The target is a hydrogenase protein, or possibly one domain of it: MCLAIPAKVLELNGNVAKVDFGQGVAREVNIMLVEAKVGDYVLVHAGYAIEKLDQKAAEESLNTWREILEQS

The starting binder is an antibody Fv, with heavy (HC) and light (LC) variable domains: VH: EVQLVQSGAEVKKPGESLKISCKGSGYNFLDYDIGWVRQMPGKGLEWMGMIFIHIGITRYSPSFQGQVTISADKSITTAYLQWSSLKASDTAMYYCARVELNIFAMKLEPWGQGTLVTVSS VL: DIVMTQTPLSSPVTLGQPASISCRSSQSLFLFEGYTSLSWLQQRPGQPPRLLIYKASTRYSGVPDRFSGSGAGTDFTLKISRVEAEDVGVYYCMQSYQLPLTFGGGTKVEIK

Predicted complex (target, then binder):
């Protein structure tokens, strides 16, 4: 179980976003804690976007998650 | 029983530091978060900020950003609120509350009993 | 910041009679599919606040059914169907739609 997972914002509707965790499946998260727009990367915890990430940091985080999953 | 137990009342002078505590028991501390709320004498409630316990991230109300520090020690299931230099205007009751995050609801329950902080010359 | 406005400031009520408290937000608290980020808290004299209602109308566990919440969007109501002596205190609405969390100014319920 991951404490916080990076994801890309695909769509916004009020304070709900659809995000992609790198698996191609969009999931809803609450974005009340950040100012996010489509294309932003966010860190997700407990169904909430809690922090915006720059693109480089997000890509590095997503690559780290991919590597962990491939090793298991 | 789920409880939040806060440290005792404090009487301080302007310029002194203070760290008050909020100890959670009866639940898995890492599965919930802790918020802090101020109630000035005879006034309503003001949200000060919160800490996401498991991940260690904090969020402050703009009114309190830079004025206080919120922290936690997971090993003793305790959250803290601290001032580096108290002002007389910090005289108030301070509550902690457990925050349950749900994508569609943020619930604040239970609340600690409160810590009265009195700052006077 | 979302401004939460409560009326009345004071609600003296006869034991056993209903009380009604209004809360208005400066913007919609509608989040998603019938979820509204509005809570009601009770603060009895000398005690910490206590959660009564969340999601505008859902009673928290252990809260008597004489308490009910209603409303949507920007207009919300807390009703106490039959006020008991233990219901004396100050009632606050709270929004959790966005940070900072904000509270209404409070409504004092007292027995006349």
């Amino acid at each position: 179980m991951c404490l916080a997972i990076p994801a890309k914002v695909l769509e916004l509707n009020g304070n709900v976003a659809k995000v992609d965790f790198g698996q191609g499946v969009a999931r809803e998260v609450n974005i009340m804690l950040v100012e996010a727009k489509v294309g932003d990367y966010v860190l997700v915890h407990a169904g909430y976007a809690i922090e915006k990430l720059d693109q480089k940091a997000a890509e590095e985080s997503l690559n780290t998650w991919r590597e962990i999953l491939e090793q298991s | 029983e789920v409880q939040l137990v806060q440290s005792g009342a404090e009487v301080k002078k302007p310029g002194e530091s203070l760290k008050i505590s909020c100890k959670g028991s009866g639940y898995n501390f890492l599965d919930y978060d802790i918020g802090w709320v101020r109630q000035m004498p005879g006034k309503g409630l003001e949200w000060m900020g919160m800490i996401f316990i498991h991940i260690g991230i904090t969020r402050y109300s703009p009114s309190f950003q830079g004025q206080v520090t919120i922290s936690a020690d997971k090993s003793i299931t305790t959250a803290y609120l601290q001032w580096s230099s108290l002002k007389a205007s910090d005289t108030a009751m301070y509550y902690c509350a457990r925050v349950e995050l749900n994508i569609f609801a943020m619930k604040l329950e239970p609340w600690g009993q409160g810590t009265l902080v009195t700052v006077s010359s | 910041d979302i401004v939460m406005t409560q009326t009345p400031l004071s609600s003296p009520v006869t034991l056993g009679q209903p009380a009604s408290i209004s809360c208005r937000s400066s913007q919609s608290l509608f989040l998603f599919e019938g979820y509204t980020s509005l809570s009601w808290l009770q603060q009895r004299p000398g005690q910490p606040p206590r959660l009564l209602i969340y999601k505008a109308s859902t009673r928290y566990s252990g809260v008597p059914d004489r308490f009910s919440g209603s409303g949507a969007g920007t207009d919300f109501t807390l009703k106490i169907s039959r006020v008991e002596a233990e219901d004396v205190g100050v009632y606050y609405c709270m929004q959790s739609y966005q940070l900072p969390l904000t509270f209404g100014g409070g409504t004092k319920v007292e027995i006349k």

The site combines target strands, carrying Val16, Glu28, Val29, His45, Tyr48 and Ile50, with loops that include Cys2, Leu3, Asn15, Met32 and Leu33. At the start, CDR-H2 lies against Leu3, Leu33 and Ile50, CDR-H3 meets Val29, Met32 and Tyr48, and the light chain covers Asn15, Val16, Met32 and Leu33.

Binder residues are marked HC or LC, and unmarked residues belong to the target. Numbering runs sequentially along each chain and follows no antibody scheme. All structures and binding effects here are computed, not measured.

The first design puts valine in place of LC Leu31 in CDR-L1 and leucine in place of LC Gln98 in CDR-L3, and is predicted to bind more loosely than the start. LC Leu31 rests against Asn15 and Val16, while LC Gln98 only grazes Asn15 and Met32. The variant cannot be placed reliably on the target, and neither substitution can be blamed alone.

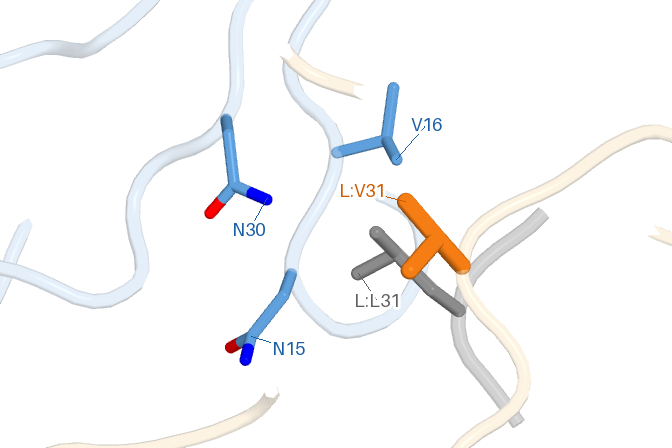
Valine in place of LC Leu31, with the old side chain gray, the new one orange, and target Asn15, Val16 and Asn30 blue. Throughout, dashed lines are the polar contacts of just the one model drawn; only those that persist from model to model count as bonds in the text.

With arginine in place of LC Tyr97 in CDR-L3, predicted affinity falls. The tyrosine lies against Asn15 and hydrogen-bonds to it through its own backbone. A flexible, charged side chain may be a poor replacement for that ring, though the variant's position is too uncertain to tell.

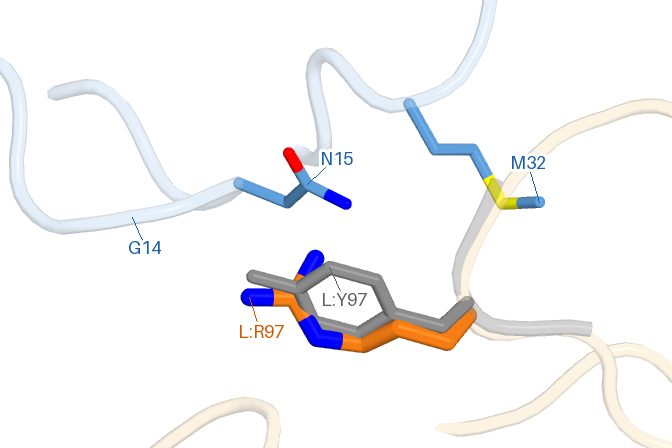
Arginine in place of LC Tyr97, near target Gly14, Asn15 and Met32.

The computed affinity of the design with isoleucine in place of LC Ser96, in CDR-L3, comes out even with the start. Either residue merely brushes Met32, so the added hydrophobic bulk seems to find little to cover. The start remains the current lead.

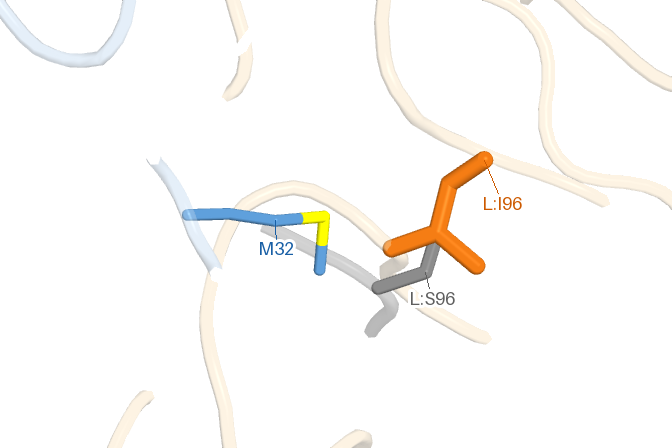
Isoleucine in place of LC Ser96, near target Met32.

The design with tyrosine in place of LC Leu31 is dropped, as it is expected to bind worse. The ring may not fit where leucine meets Asn15 and Val16, but no dependable bound structure is available to confirm this.

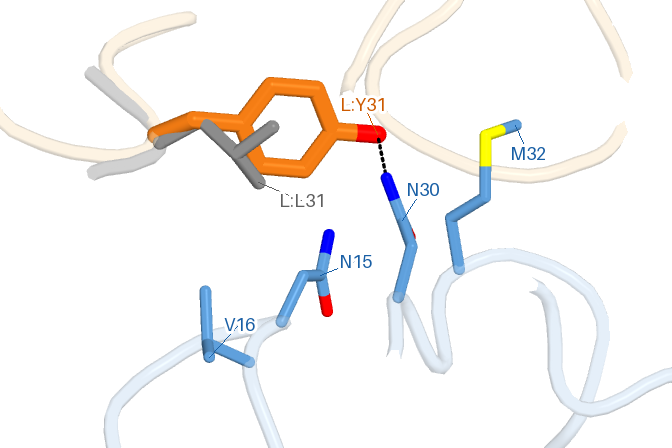
Tyrosine in place of LC Leu31, with target Asn15, Val16, Asn30 and Met32.

Given phenylalanine in place of HC Ile55 in CDR-H2 and glycine in place of HC Ile103 in CDR-H3, the modelled hold on the target tightens greatly. HC Ile55 touches Leu3 and Ile50, whereas the ring spans Ala4, His45 and Ile50. HC Gly103 gives up isoleucine's contact with Val29 and forms a backbone-to-backbone hydrogen bond with Ala46.

Nearby, HC His54 shifts from Leu3 to Cys2, HC Phe104 reaches Val16, and the HC Ala105 backbone bonds to Tyr48. Plausibly the ring fills a broad patch while the smaller residue lets CDR-H3 settle closer, but their shares cannot be separated. Both are carried forward in the current lead.

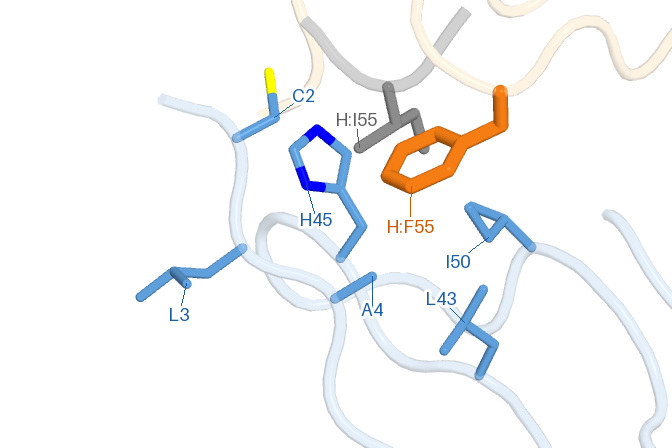
Phenylalanine in place of HC Ile55, among target Leu3, Ala4, His45 and Ile50.

As for arginine in place of LC Leu31, this design is predicted to bind more loosely than the current lead. Leucine sits against Val16, while arginine finds no lasting partner. HC Phe104 loses Val16 and Val29, LC Tyr97 loses its bond to the Asn15 backbone, and LC Glu33 approaches the similarly charged Glu28. A well-fitting leucine may thus help keep its neighbours aligned.

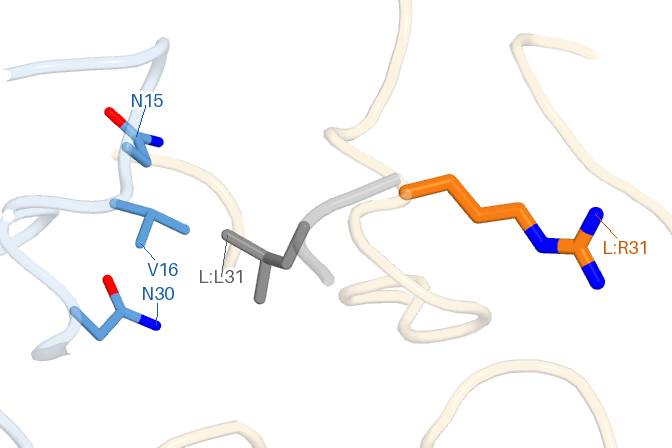
Arginine in place of LC Leu31, with target Asn15, Val16 and Asn30.

With leucine in place of HC Asp31 in CDR-H1 and glycine in place of HC Phe55, computed affinity falls. The leucine makes fuller contact with Cys2 than aspartate does, but glycine has no side chain to cover Ala4, His45 and Ile50. HC His54 also leaves Cys2, and LC Tyr97 loses its bond to the Asn15 backbone. The missing ring is a likely cause, though it is not tested alone.

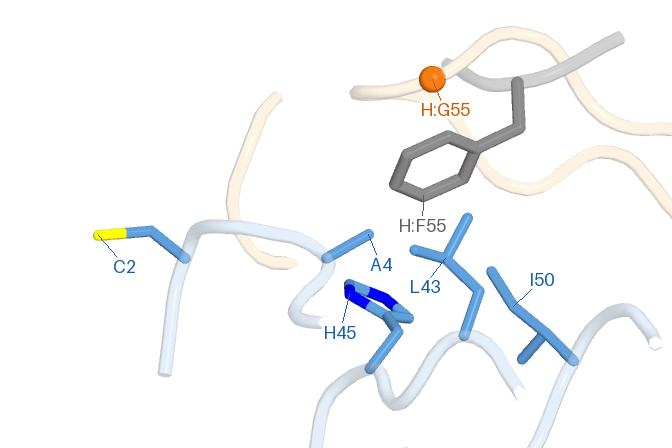
Glycine in place of HC Phe55, with target Cys2, Ala4, His45 and Ile50.

Set against the current lead, a design with lysine in place of LC Phe32 in CDR-L1 and aspartate in place of LC Ser96 comes out ahead in predicted affinity. The phenylalanine leans on Glu28, whereas lysine forms a salt bridge with it, a more natural pairing for a carboxylate. LC Asp96 only skims Met32 and Tyr48. The salt bridge is the more visible explanation, but the gain belongs to the pair, and both join the current lead.

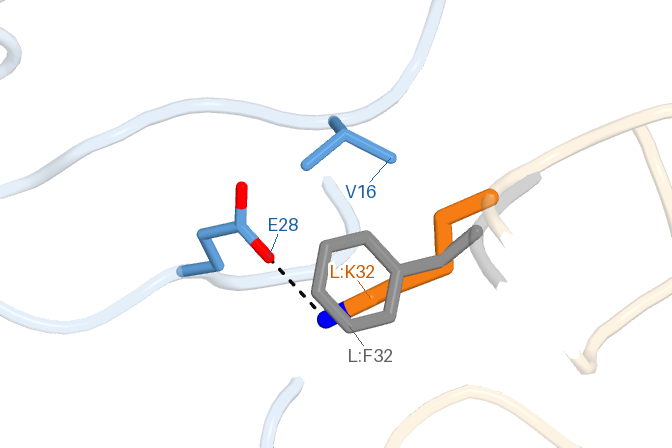
Lysine in place of LC Phe32, near target Val16 and Glu28.

The design with tyrosine in place of HC His54 in CDR-H2 and asparagine in place of HC Ala105 in CDR-H3 shows no predicted gain or loss. Either ring meets Cys2, and the bond from HC position 105 to Tyr48 uses the backbone, which both residues supply. LC Tyr97 loses its bond to the Asn15 backbone without evident net cost. Neither substitution is kept.

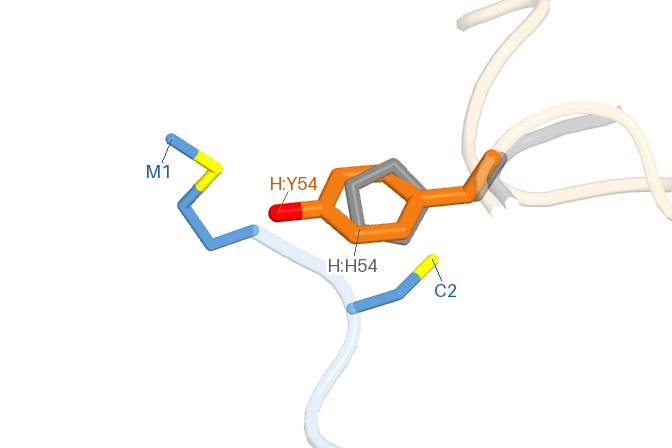
Tyrosine in place of HC His54, near target Met1 and Cys2.

When valine stands in place of HC Gly103 and serine in place of LC Tyr97, the binder's hold is expected to loosen. Valine preserves the backbone bond with Ala46. Serine still bonds to Asn15 through its own backbone, but loses the tyrosine's packing and its bond to the Asn15 backbone. Those losses point to the light chain, although a cost from the branched valine cannot be excluded.

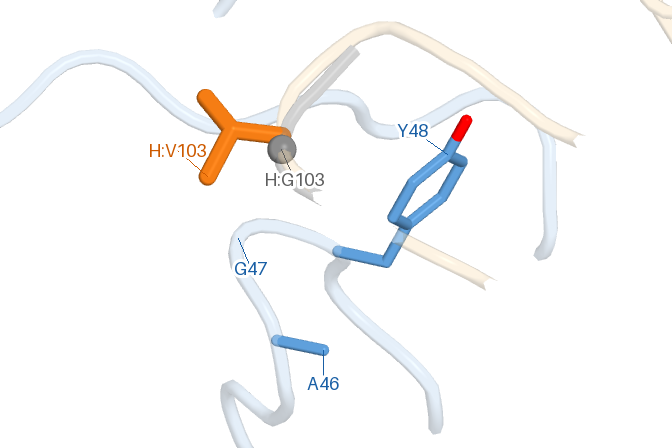
Valine in place of HC Gly103, beside target Ala46, Gly47 and Tyr48.

Turning to tyrosine in place of HC His54 with leucine in place of LC Tyr97, the prediction is looser binding. The Cys2 contact persists, and leucine still touches Asn15, but both hydrogen bonds to that residue disappear. Since HC Tyr54 is tolerated in another pairing, the loss of LC Tyr97 is the likelier cause.

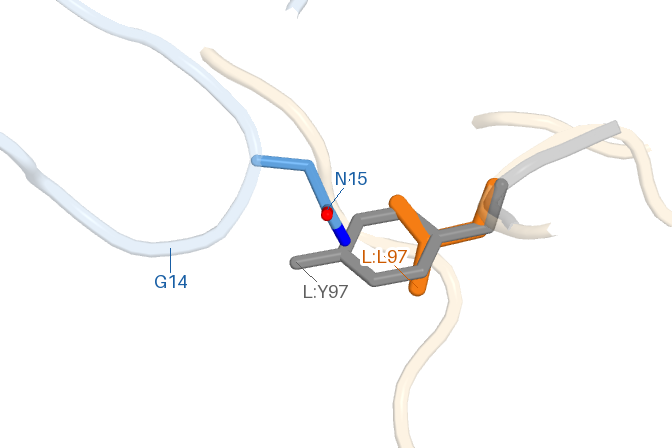
Leucine in place of LC Tyr97, beside target Gly14 and Asn15.

With isoleucine in place of HC Phe55 and aspartate in place of HC Met106 in CDR-H3, modelled affinity falls sharply. Isoleucine retains His45 and Ile50 but misses Ala4. Aspartate abandons methionine's contact with Met32 to touch and hydrogen-bond with Tyr48. HC His54 moves from Cys2 to Leu3 and the HC Gly103 backbone gains a bond to Asn30, while HC Arg59 in CDR-H2 loses its bond to the Leu33 backbone and its salt bridge with Glu51. The new hydrogen bonds apparently cannot repay these losses, and putting a charge at a hydrophobic contact may add to the cost.

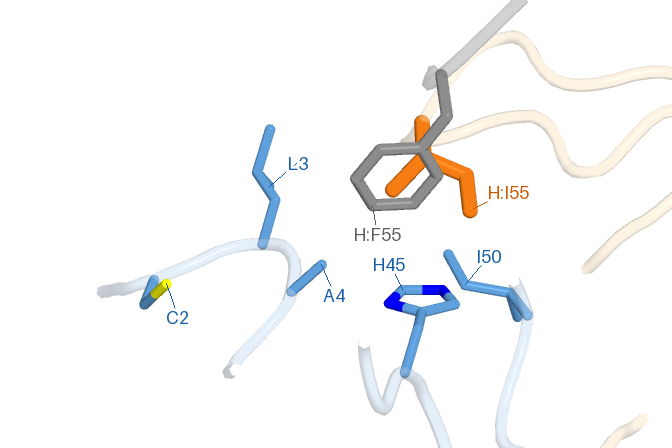
Isoleucine in place of HC Phe55, among target Cys2, Leu3, Ala4, His45 and Ile50.

For serine in place of HC Asp31 and alanine in place of HC Gly103, predicted affinity comes out level with the current lead, which stays unchanged. Serine touches Cys2 more lightly than aspartate does here, and alanine keeps the backbone bond with Ala46. There seems to be room for a methyl group at HC position 103.

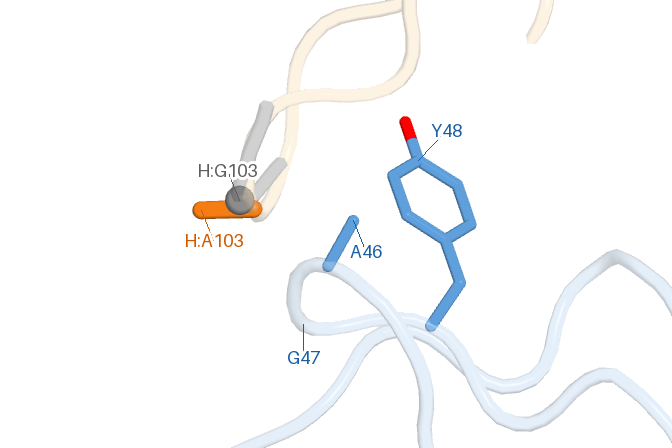
Alanine in place of HC Gly103, beside target Ala46, Gly47 and Tyr48.

The design with glycine in place of HC Asp33, in CDR-H1, is predicted to bind better and becomes the current lead. Neither residue makes a persistent contact with the target, so contacts do not explain the gain. Removing a charge or changing the loop's flexibility might help indirectly.

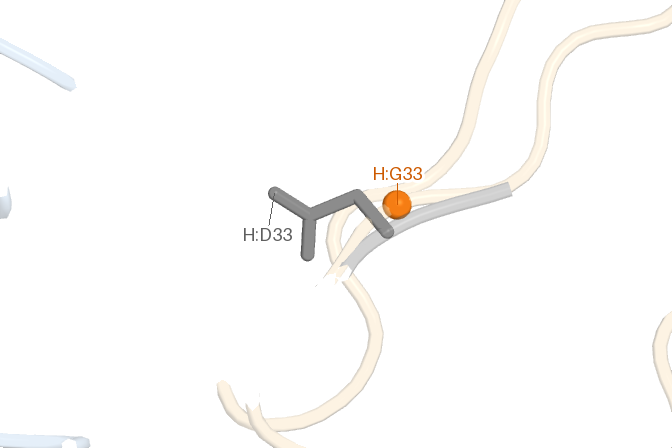
Glycine in place of HC Asp33, with no target residue close enough to be drawn.

Given phenylalanine in place of HC His54 and tyrosine in place of HC Ala105, the hold on the target is expected to stay as it is. The new ring at HC position 54 meets Cys2 as histidine does, and HC Tyr105 maintains the backbone bond to Tyr48. Neither adds a partner, and neither is carried forward.

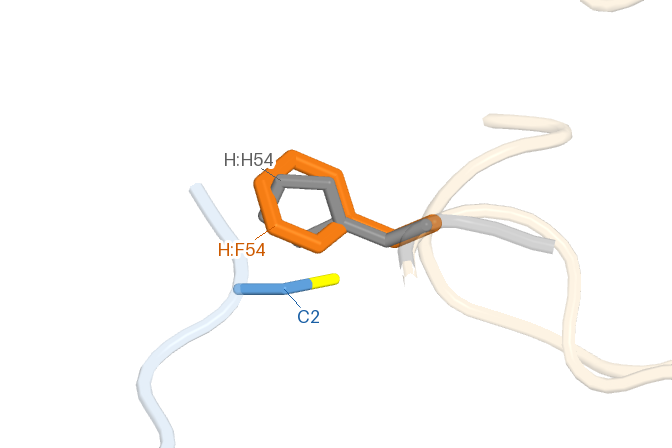
Phenylalanine in place of HC His54, near target Cys2.

The best design of the series carries HC Gly33, HC Phe55, HC Gly103, LC Lys32 and LC Asp96. Its interface is modelled with confidence, and it is predicted to bind far better than the start: VH: EVQLVQSGAEVKKPGESLKISCKGSGYNFLDYGIGWVRQMPGKGLEWMGMIFIHFGITRYSPSFQGQVTISADKSITTAYLQWSSLKASDTAMYYCARVELNGFAMKLEPWGQGTLVTVSS VL: DIVMTQTPLSSPVTLGQPASISCRSSQSLFLKEGYTSLSWLQQRPGQPPRLLIYKASTRYSGVPDRFSGSGAGTDFTLKISRVEAEDVGVYYCMQDYQLPLTFGGGTKVEIK

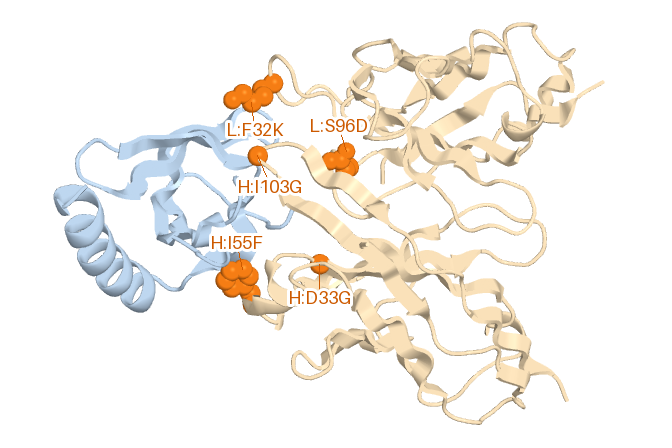
The whole final complex, with the target pale blue, the binder pale orange, and side chains that differ from the start as orange spheres.

Against this target, the predictions favor hydrophobic contacts supported by well-placed polar ones. In CDR-H2, that means an aromatic ring at HC position 55 over Cys2, Ala4, His45 and Ile50, with HC Phe52 on Leu33 and HC Ile57 on Ile50. HC Arg59 bonds to the target backbone and pairs with Glu51. In CDR-H3, they favor a small residue at HC position 103, backbone hydrogen bonds to Ala46 and Tyr48, and nonpolar side chains: HC Leu101 on Tyr48, HC Phe104 across Val16 and Glu28 to Asn30, and HC Met106 on Met32.

In the light chain, the preferred set is LC Leu31 against Val16, LC Tyr97 on Asn15, LC Leu99 over Met32 and Leu33, and a positive charge at LC position 32 facing Glu28, tested only alongside LC Asp96. Outside the direct contacts, glycine is favored over aspartate at HC position 33, while HC positions 54 and 105 and LC position 96 appear tolerant. The predictions argue against large or charged replacements for LC Leu31, against removing the ring of LC Tyr97 and, on the evidence of paired substitutions, against shrinking HC Phe55 or placing an acid at HC position 106.